Fitting a nanobody to a surface of mixed chemistry

How do you cover a greasy patch of protein when it is ringed by charges of both signs? Nonpolar side chains favor burial, while charged and polar groups need partners to make up for any water they lose. That is the problem posed by this site, made mostly of beta strands, on the NADH:ubiquinone oxidoreductase 30kDa subunit domain-containing protein from Halarcobacter anaerophilus.

Target sequence: MEKIEVNIDEVKNKIKEFYKPDLWHFVCLNANDIEGTCKLQWIFSKYEEKENFTVFECDVAFNATVPTITDIIPSAIMSEMEIVDLFGLKIQTIKKGLYLDETSQQTPLKEKNGN

Starting nanobody: QVQLVESGGGLVQAGGTLKLSCAASGSTSNIFMMAWYRQAPGKQRELVASIIGNYYTDYADSVKGRFTISKDNAENTLYLRMNSLKPEDTAVYYCKAIDEVGHDYYDYWGQGTQVTVSS

Predicted starting complex, target first:
């Protein structure tokens, strides 16, 4: 079992370098409140050794914006939505050729976001 | 230190239902995982079901759809509801916890509870 402490700004790149979909199962993105600080954990297990966990960990404020990893691991969307619902964290989503400019597109309409 | 005590095992006929409990006590900091394992005579101990982090659950294929793992965080108690029991479910069932203390992880095992399913 391995814990890898990272900064929030580097975690996505570290996961991208680490992740091999044939070897590692993405378990979940977990969040804990530790005395007012949010501990985030991206949890991986090895397919051939299911109790072999690798955990990427960082501490953030609860008002922080967390990068999405759904462009690397699409299944992460479920965990990312769960921690938003449970803790009120914000997840920076990946635009798929669809840039949502916060200054020009405040509330997307179906026809306007149908790119 | 974490202490795990299982209960709820017994003898049941095939097709029956049992609910196992695992009470966790002691100095817990942050439970990373709680799980049920089982060991049949002459076999290796195998994972049955787990809860990882706050909400992720996983099941062995052999029990999926029949068993349900759950946790009562207020009582620090892990449950396994076993429906549609089969003779091949006969085993000693063990509770496991992985406690996270600072940067370290500590494994704890219960002593087990016997489940016997008669045909």
């Amino acid at each position: 079992m391995e814990k890898i402490e990272v900064n929030i700004d580097e975690v996505k790149n570290k996961i991208k370098e680490f992740y091999k979909p044939d070897l590692w199962h993405f378990v979940c993105l977990n969040a804990n409140d530790i005395e007012g600080t949010c501990k985030l954990q991206w949890i991986f297990s090895k397919y051939e050794e299911k109790e072999n966990f690798t955990v990427f960990e960082c501490d953030v404020a609860f008002n922080a914006t967390v990068p999405t990893i759904t462009d690397i691991i699409p299944s992460a969307i479920m965990s990312e939505m769960e921690i938003v619902d449970l803790f009120g964290l914000k997840i920076q989503t990946i635009k798929k050729g669809l840039y949502l400019d916060e200054t020009s597109q405040q509330t997307p309409l179906k026809e306007k976001n149908g790119n | 230190q974490v202490q795990l005590v299982e209960s709820g095992g017994g003898l049941v006929q095939a097709g029956g239902t049992l609910k196992l409990s695992c009470a966790a006590s002691g100095s817990t900091s942050n439970i990373f995982m709680m799980a049920w394992y089982r060991q049949a005579p002459g076999k290796q101990r195998e994972l049955v079901a787990s809860i990882i982090g706050n909400y992720y659950t996983d099941y062995a294929d052999s029990v999926k759809g029949r068993f349900t793992i759950s946790k009562d965080n207020a009582e620090n108690t892990l449950y396994l509801r076993m429906n549609s029991l089969k003779p091949e479910d006969t085993a000693v069932y063990y509770c496991k916890a992985i406690d996270e203390v600072g940067h370290d992880y500590y494994d704890y095992w219960g002593q087990g509870t016997q489940v016997t399913v008669s045909s």

Numbering runs sequentially along each chain, rather than by an antibody scheme. All structures and binding outcomes here are computed, not measured. Each variant is built from the baseline, the best design so far, and compared with it. Mutated residues belong to the binder, and their partners to the target.

1. Q: Binder Phe32 in CDR1 rests on target Met1, Ile43, Phe53 and Val55, while Tyr105 in CDR3 touches Met1 and Lys3. Assume F32L+Y105F is introduced. Is binding predicted to drop?

A: No, it is predicted to rise, and this becomes the baseline. Leu32 keeps the hydrophobic patch but releases Met1, and Phe105 adds Glu2. Binder Glu100 settles against target Lys3 and loses a salt bridge to Lys39. Leucine seems large enough for the patch, though either mutation could explain the gain.

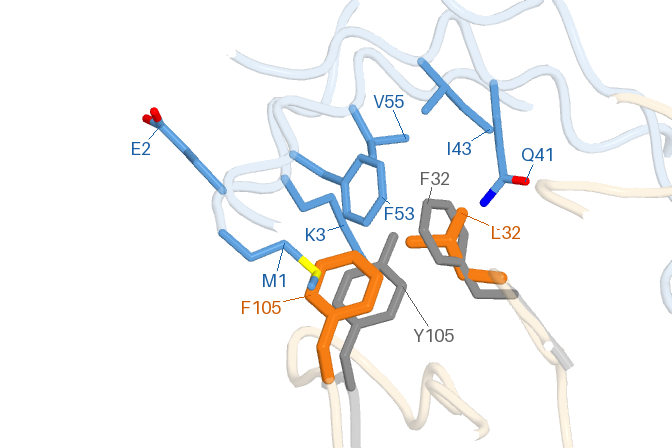
F32L+Y105F near target Met1, Lys3, Ile43 and Phe53, with old side chains gray, new ones orange and target residues blue. Each close-up shows one of several predicted models, with close polar atoms joined by dashes; the text follows the consensus of the predictions, so the two can differ.

2. Q: In CDR3, His103 hydrogen-bonds to target Glu5, and Phe105 covers Met1, Glu2 and Lys3. Does H103R+F105S strengthen the modelled hold?

A: No, it gets far weaker, and no reliable complex emerges. The old contacts alone don't explain why.

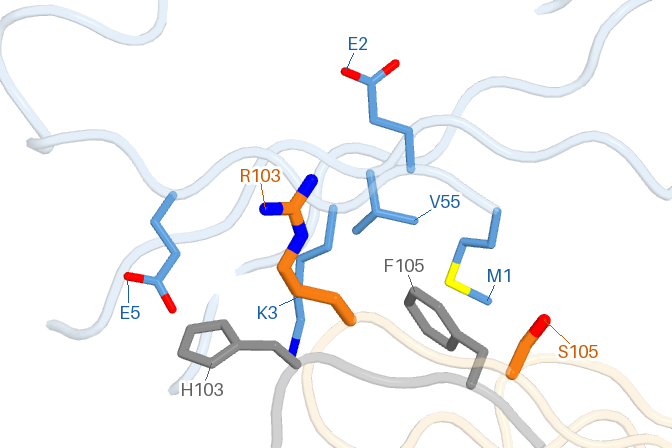
H103R+F105S beside target Met1, Glu2, Lys3 and Glu5.

3. Q: Glu100 in CDR3 forms a salt bridge with target Lys3 and a hydrogen bond with Gln41, but sits near the like-charged Glu57. Phe105 covers the target's N-terminus. Is E100Q+F105I a predicted improvement?

A: No, a large step backward, with the binder's placement uncertain. Glutamine may give up the charge pairing without offering nonpolar contact in return, but Ile105 could also be responsible.

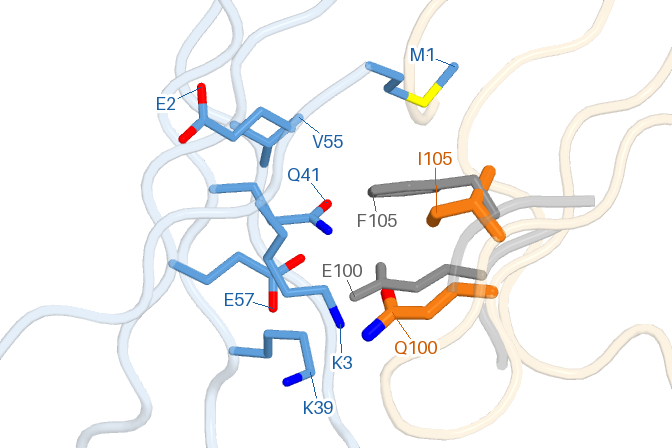
E100Q+F105I laid onto the earlier pose, near target Met1, Lys3, Gln41 and Glu57.

4. Q: Starting again from Glu100 on target Lys3 and Phe105 on the N-terminus, does E100M+F105E raise, lower or preserve predicted binding?

A: It roughly preserves it, so the baseline stays. The binder shifts, and Met100 spreads over Met1, Glu2, Lys3, Phe53 and Val55, with a backbone hydrogen bond to Lys3. Glu105 touches Met1 but approaches target Glu51, so repulsion may offset the new packing.

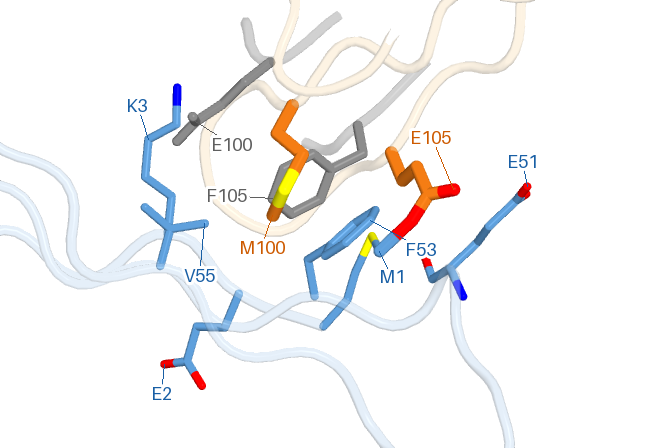
E100M+F105E, with the old binder laid onto the new pose, near target Met1, Lys3, Glu51 and Phe53.

5. Q: Binder Asn30 in CDR1 hydrogen-bonds to target Asn32, and Tyr56 in CDR2 lies on Val27 and Cys28. Does N30L+Y56L leave predicted binding unchanged?

A: No, it falls sharply, and the model cannot settle on a complex. Leucine supplies neither a hydrogen-bonding side chain nor a flat ring, and either loss might matter.

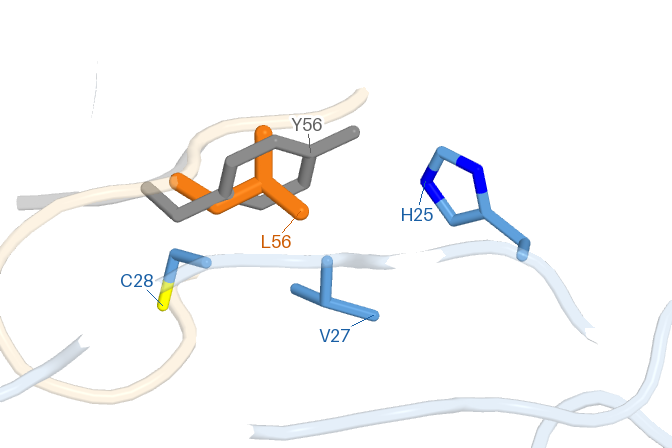
Y56L laid onto the earlier pose, beside target His25, Val27 and Cys28.

6. Q: In CDR2, Gly53 grazes target Asn30. Tyr55 contacts Cys28 and Glu82 and hydrogen-bonds to Ser79 and the Leu29 backbone. Assume G53D+Y55W is introduced. Is binding predicted to drop?

A: Yes, steeply, with no trustworthy docking. Both replacements are bulkier, so crowding is a plausible cause.

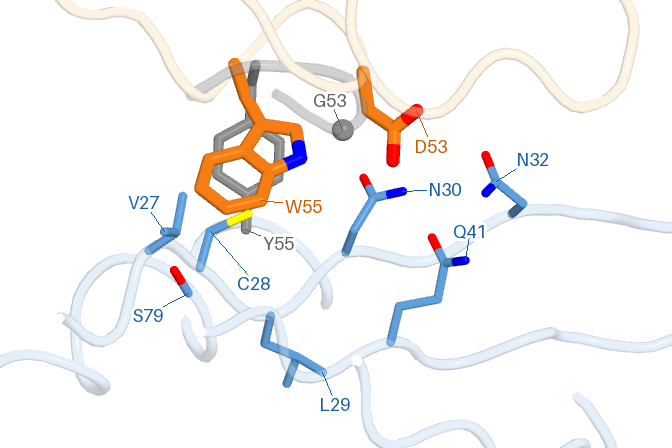
G53D+Y55W laid onto the earlier pose, near target Cys28, Leu29, Asn30 and Ser79.

7. Q: Binder Asn30 bonds to target Asn32, and Phe105 spans Met1 through Lys3. Does N30H+F105L strengthen the predicted grip?

A: No, it weakens greatly. In a shifted pose, His30 only brushes Ile34 and Lys39, Leu105 keeps just Met1, and binder Ile98 leaves Met1. Contact appears to be lost with little to replace it.

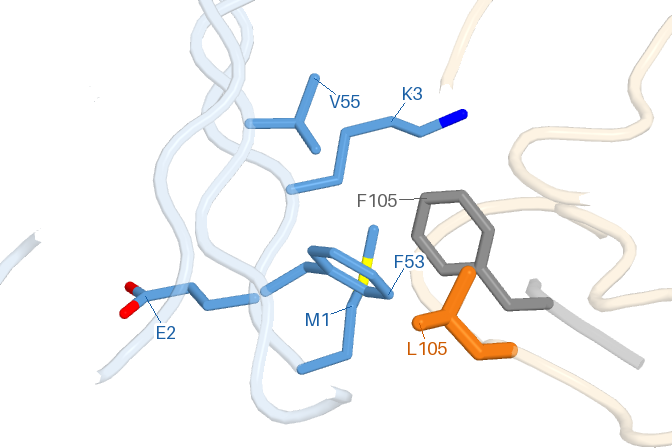
F105L near target Met1, Glu2 and Lys3.

8. Q: Tyr56 lies on target Val27 and Cys28, Glu100 pairs with Lys3, and the backbone of Gly102 in CDR3 bonds to Lys3 too. Is Y56Q+E100F+G102D expected to improve on the baseline?

A: No, it is far worse, and its binding mode is unresolved. Losing the ring or stiffening the loop at the glycine could hurt, but these mutations cannot be separated.

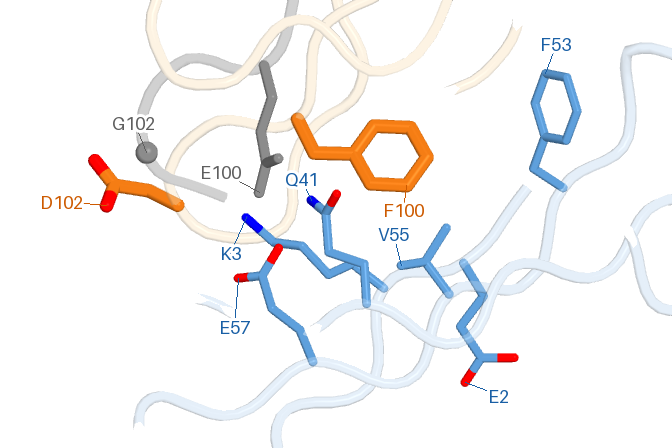
E100F+G102D near target Lys3, Gln41, Phe53 and Glu57.

9. Q: Tyr56 covers target Val27 and Cys28, while Gly102 and His103 bond to Lys3 and Glu5 respectively. Does Y56I+G102W+H103Y raise, lower or preserve computed binding?

A: It lowers it greatly, leaving no dependable structure. One possibility is that tryptophan keeps the loop backbone from approaching the target strand.

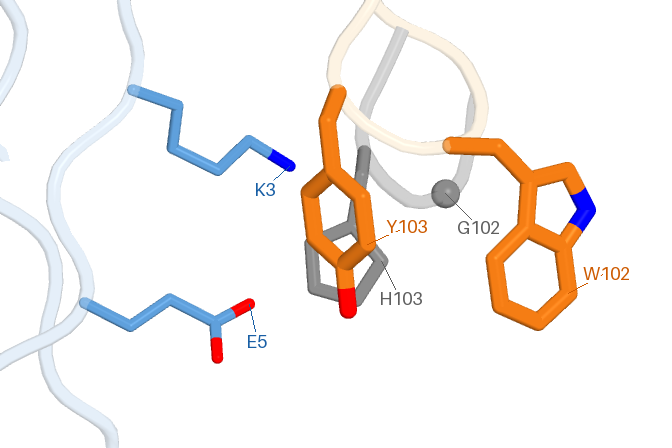
G102W+H103Y laid onto the earlier pose, beside target Lys3 and Glu5.

10. Q: Ile98 in CDR3 touches target Met1 and Phe53, and Glu100 pairs with Lys3. Does I98S+E100Q leave predicted binding unchanged?

A: No, it plunges, and the complex is poorly defined. Shedding hydrophobic contact and a salt bridge together probably costs too much.

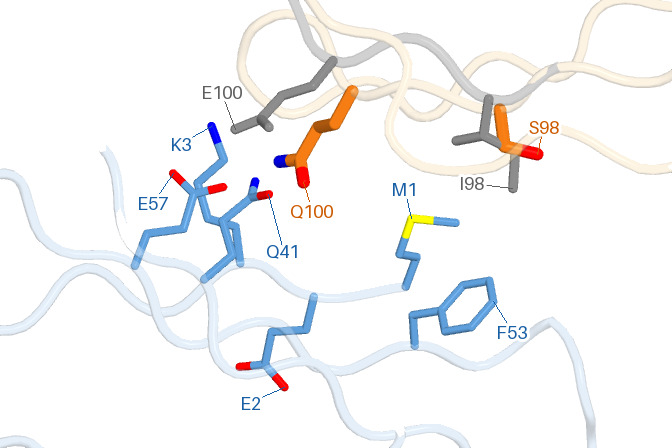
I98S+E100Q laid onto the earlier pose, near target Met1, Lys3 and Phe53.

11. Q: Leu32 sits on target Ile43, Phe53 and Val55, and Gly102 bonds to Lys3. Assume L32W+G102W is introduced. Is binding predicted to drop?

A: Yes, by a lot, with no convincing fit. Tryptophan may be too large at either position.

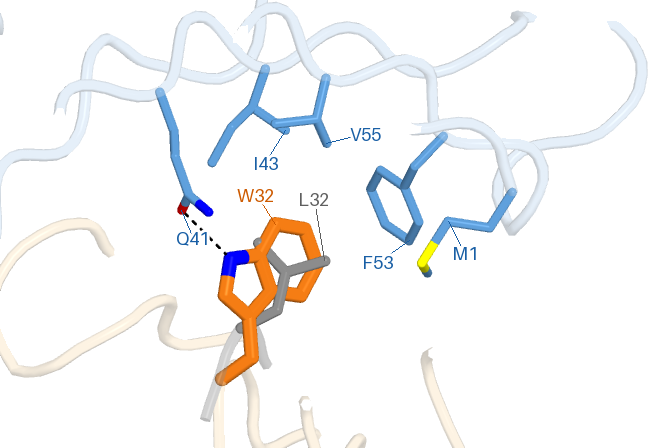
L32W beside target Ile43, Phe53 and Val55.

12. Q: Ile52 in CDR2 meets target Val27, Ile43 and Phe53, Tyr56 covers Val27 and Cys28, and His103 bonds to Glu5. Does I52V+Y56D+H103L strengthen modelled binding?

A: No, it becomes much weaker, and the docking is unreliable. Placing aspartate's charge against a nonpolar surface is a likely suspect, though not an isolated one.

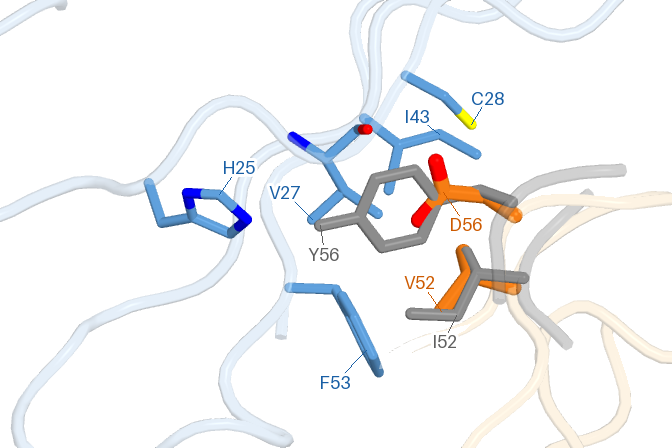
I52V+Y56D near target Val27, Cys28, Ile43 and Phe53.

13. Q: Tyr55 bonds to target Leu29 and Ser79, Glu100 pairs with Lys3, and Phe105 covers the N-terminus. Is Y55S+E100L+F105S a predicted improvement?

A: Yes, and it becomes the baseline. The binder shifts so that Leu100 contacts Met1, Glu2, Lys3 and Val55, while its backbone bonds to Lys3. Binder Asn30 also bonds to Lys3, Gly102 pairs with it backbone to backbone, and His103 reaches Glu2. Ser55 just grazes Glu82, and Ser105 touches Met1. The echo of Met100 suggests that a flexible nonpolar residue here favors this arrangement, although the serines may contribute.

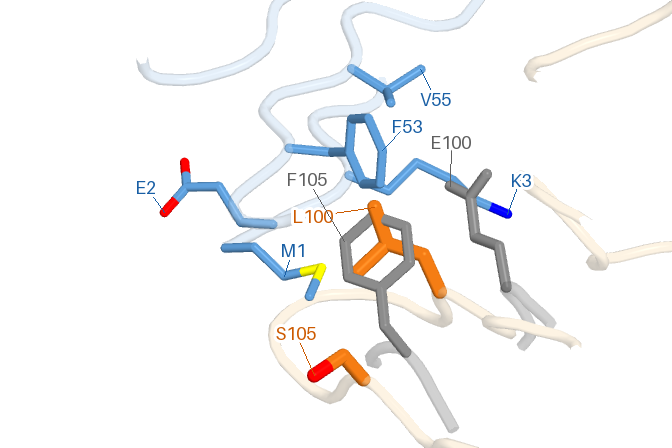
E100L+F105S, with the old binder laid onto the new pose, near target Met1, Glu2, Lys3 and Val55.

14. Q: Ser29 in CDR1 has no lasting target contact, and Ile52 meets Val27, Ile43 and Phe53. Does S29F+I52V raise, lower or preserve predicted binding?

A: It roughly preserves it, and neither mutation is kept. Phe29 reaches Ile34, Val52 retains isoleucine's partners, and binder Leu100 loses Val55. These small changes may cancel out.

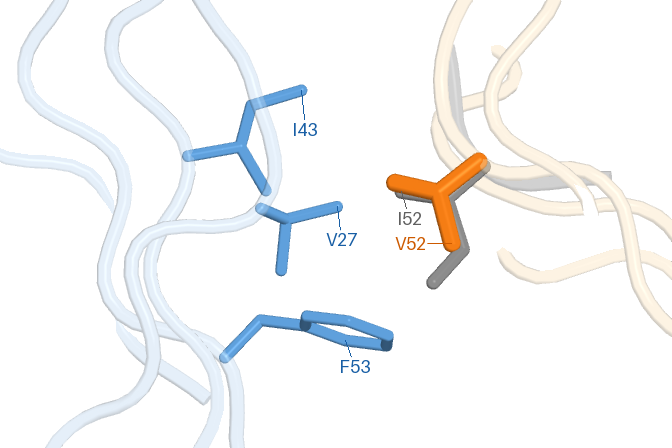
I52V beside target Val27, Ile43 and Phe53.

15. Q: Ser55 brushes target Glu82, and Ser105 touches Met1. Does S55Y+S105Y leave computed binding unchanged?

A: No, it drops heavily, with no clear placement. The starting design has both tyrosines, so perhaps the shifted arrangement lacks room for one or both.

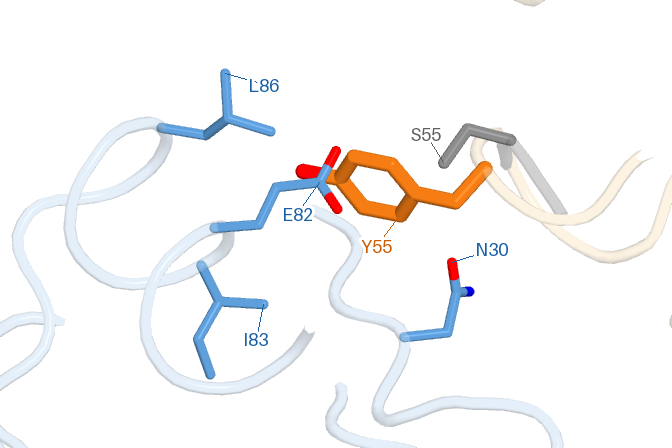
S55Y laid onto the earlier pose, near target Glu82, Ile83 and Leu86.

16. Q: Asn54 in CDR2 hydrogen-bonds to target Asn30, Asn32 and the Ala31 backbone. Lys96 in CDR3 forms a salt bridge with Glu51. Assume N54S+K96F is introduced. Is binding predicted to drop?

A: Yes, drastically, and no credible complex forms. Serine is probably too short to maintain the network, and phenylalanine cannot pair with a charge.

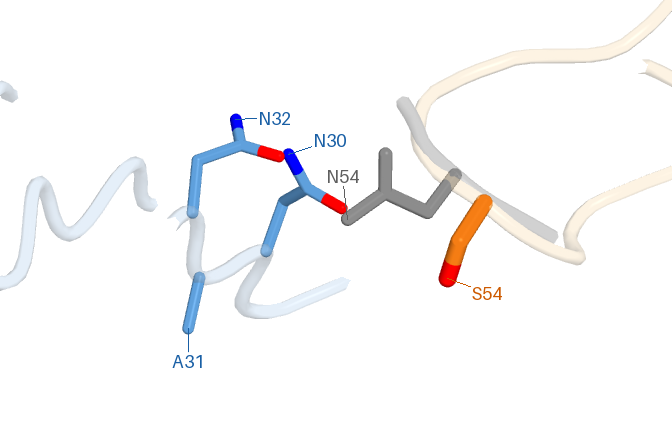
N54S laid onto the earlier pose, beside target Asn30, Ala31 and Asn32.

17. Q: Ile52 meets target Val27, Ile43 and Phe53, and His103 rests against Glu2. Does I52V+H103R strengthen the predicted hold?

A: Yes, and both mutations are kept. Arg103 adds a salt bridge to Glu2, Val52 keeps the same partners, and binder Leu100 loses Val55. The salt bridge is the likelier cause, since I52V brings no gain alongside S29F. Arginine's poor showing in variant 2 suggests that its value depends on the surrounding sequence and pose.

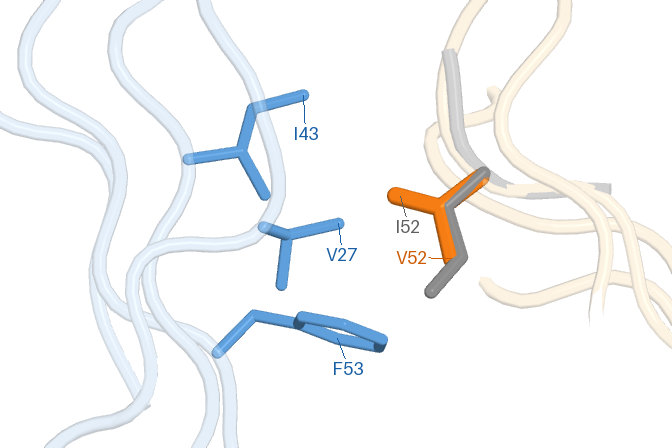
I52V next to target Val27, Ile43 and Phe53.

Variant 17 is the best design overall, with a confidently modelled interface and predicted binding far above the start. Its net changes are F32L+I52V+Y55S+E100L+H103R+Y105S.

Final sequence: QVQLVESGGGLVQAGGTLKLSCAASGSTSNILMMAWYRQAPGKQRELVASIVGNSYTDYADSVKGRFTISKDNAENTLYLRMNSLKPEDTAVYYCKAIDLVGRDSYDYWGQGTQVTVSS

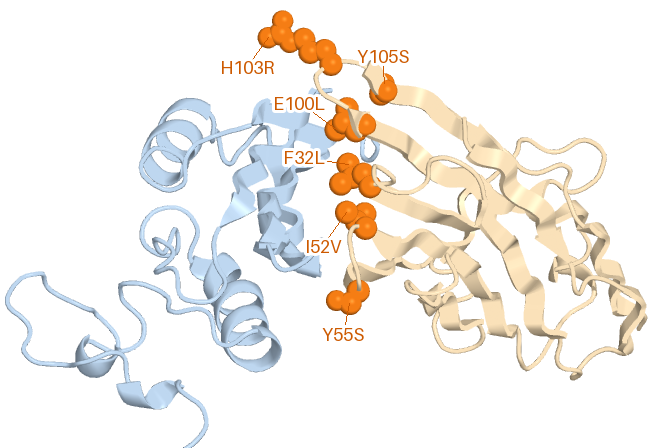
The final complex, with the target pale blue, the binder pale orange and side chains that differ from the start as orange spheres.

So what does this target want? The predictions favor medium-sized nonpolar side chains at binder positions 32 and 52, covering target Val27, Ile43, Phe53 and Val55, with Tyr56 lying on Val27 and Cys28 and bonding to His25. Along the target's N-terminus, they favor Leu100 for packing and Gly102 for backbone pairing with Lys3, accompanied by small serines at 55 and 105.

Around that core, they favor matched polar partners: binder Asn54 for target Asn30 through Asn32, binder Asn30 for Lys3, Lys96 and Tyr37 for Glu51, and Arg103 for Glu2.

They argue against replacing Tyr56 or Gly102, disturbing Asn54 and Lys96, or forcing tryptophan into the interface. Acidic side chains near target Glu51 also deserve caution, and binder Asp107 still sits there. Because every variant combines mutations, these preferences are better supported as combinations than as rules for single residues.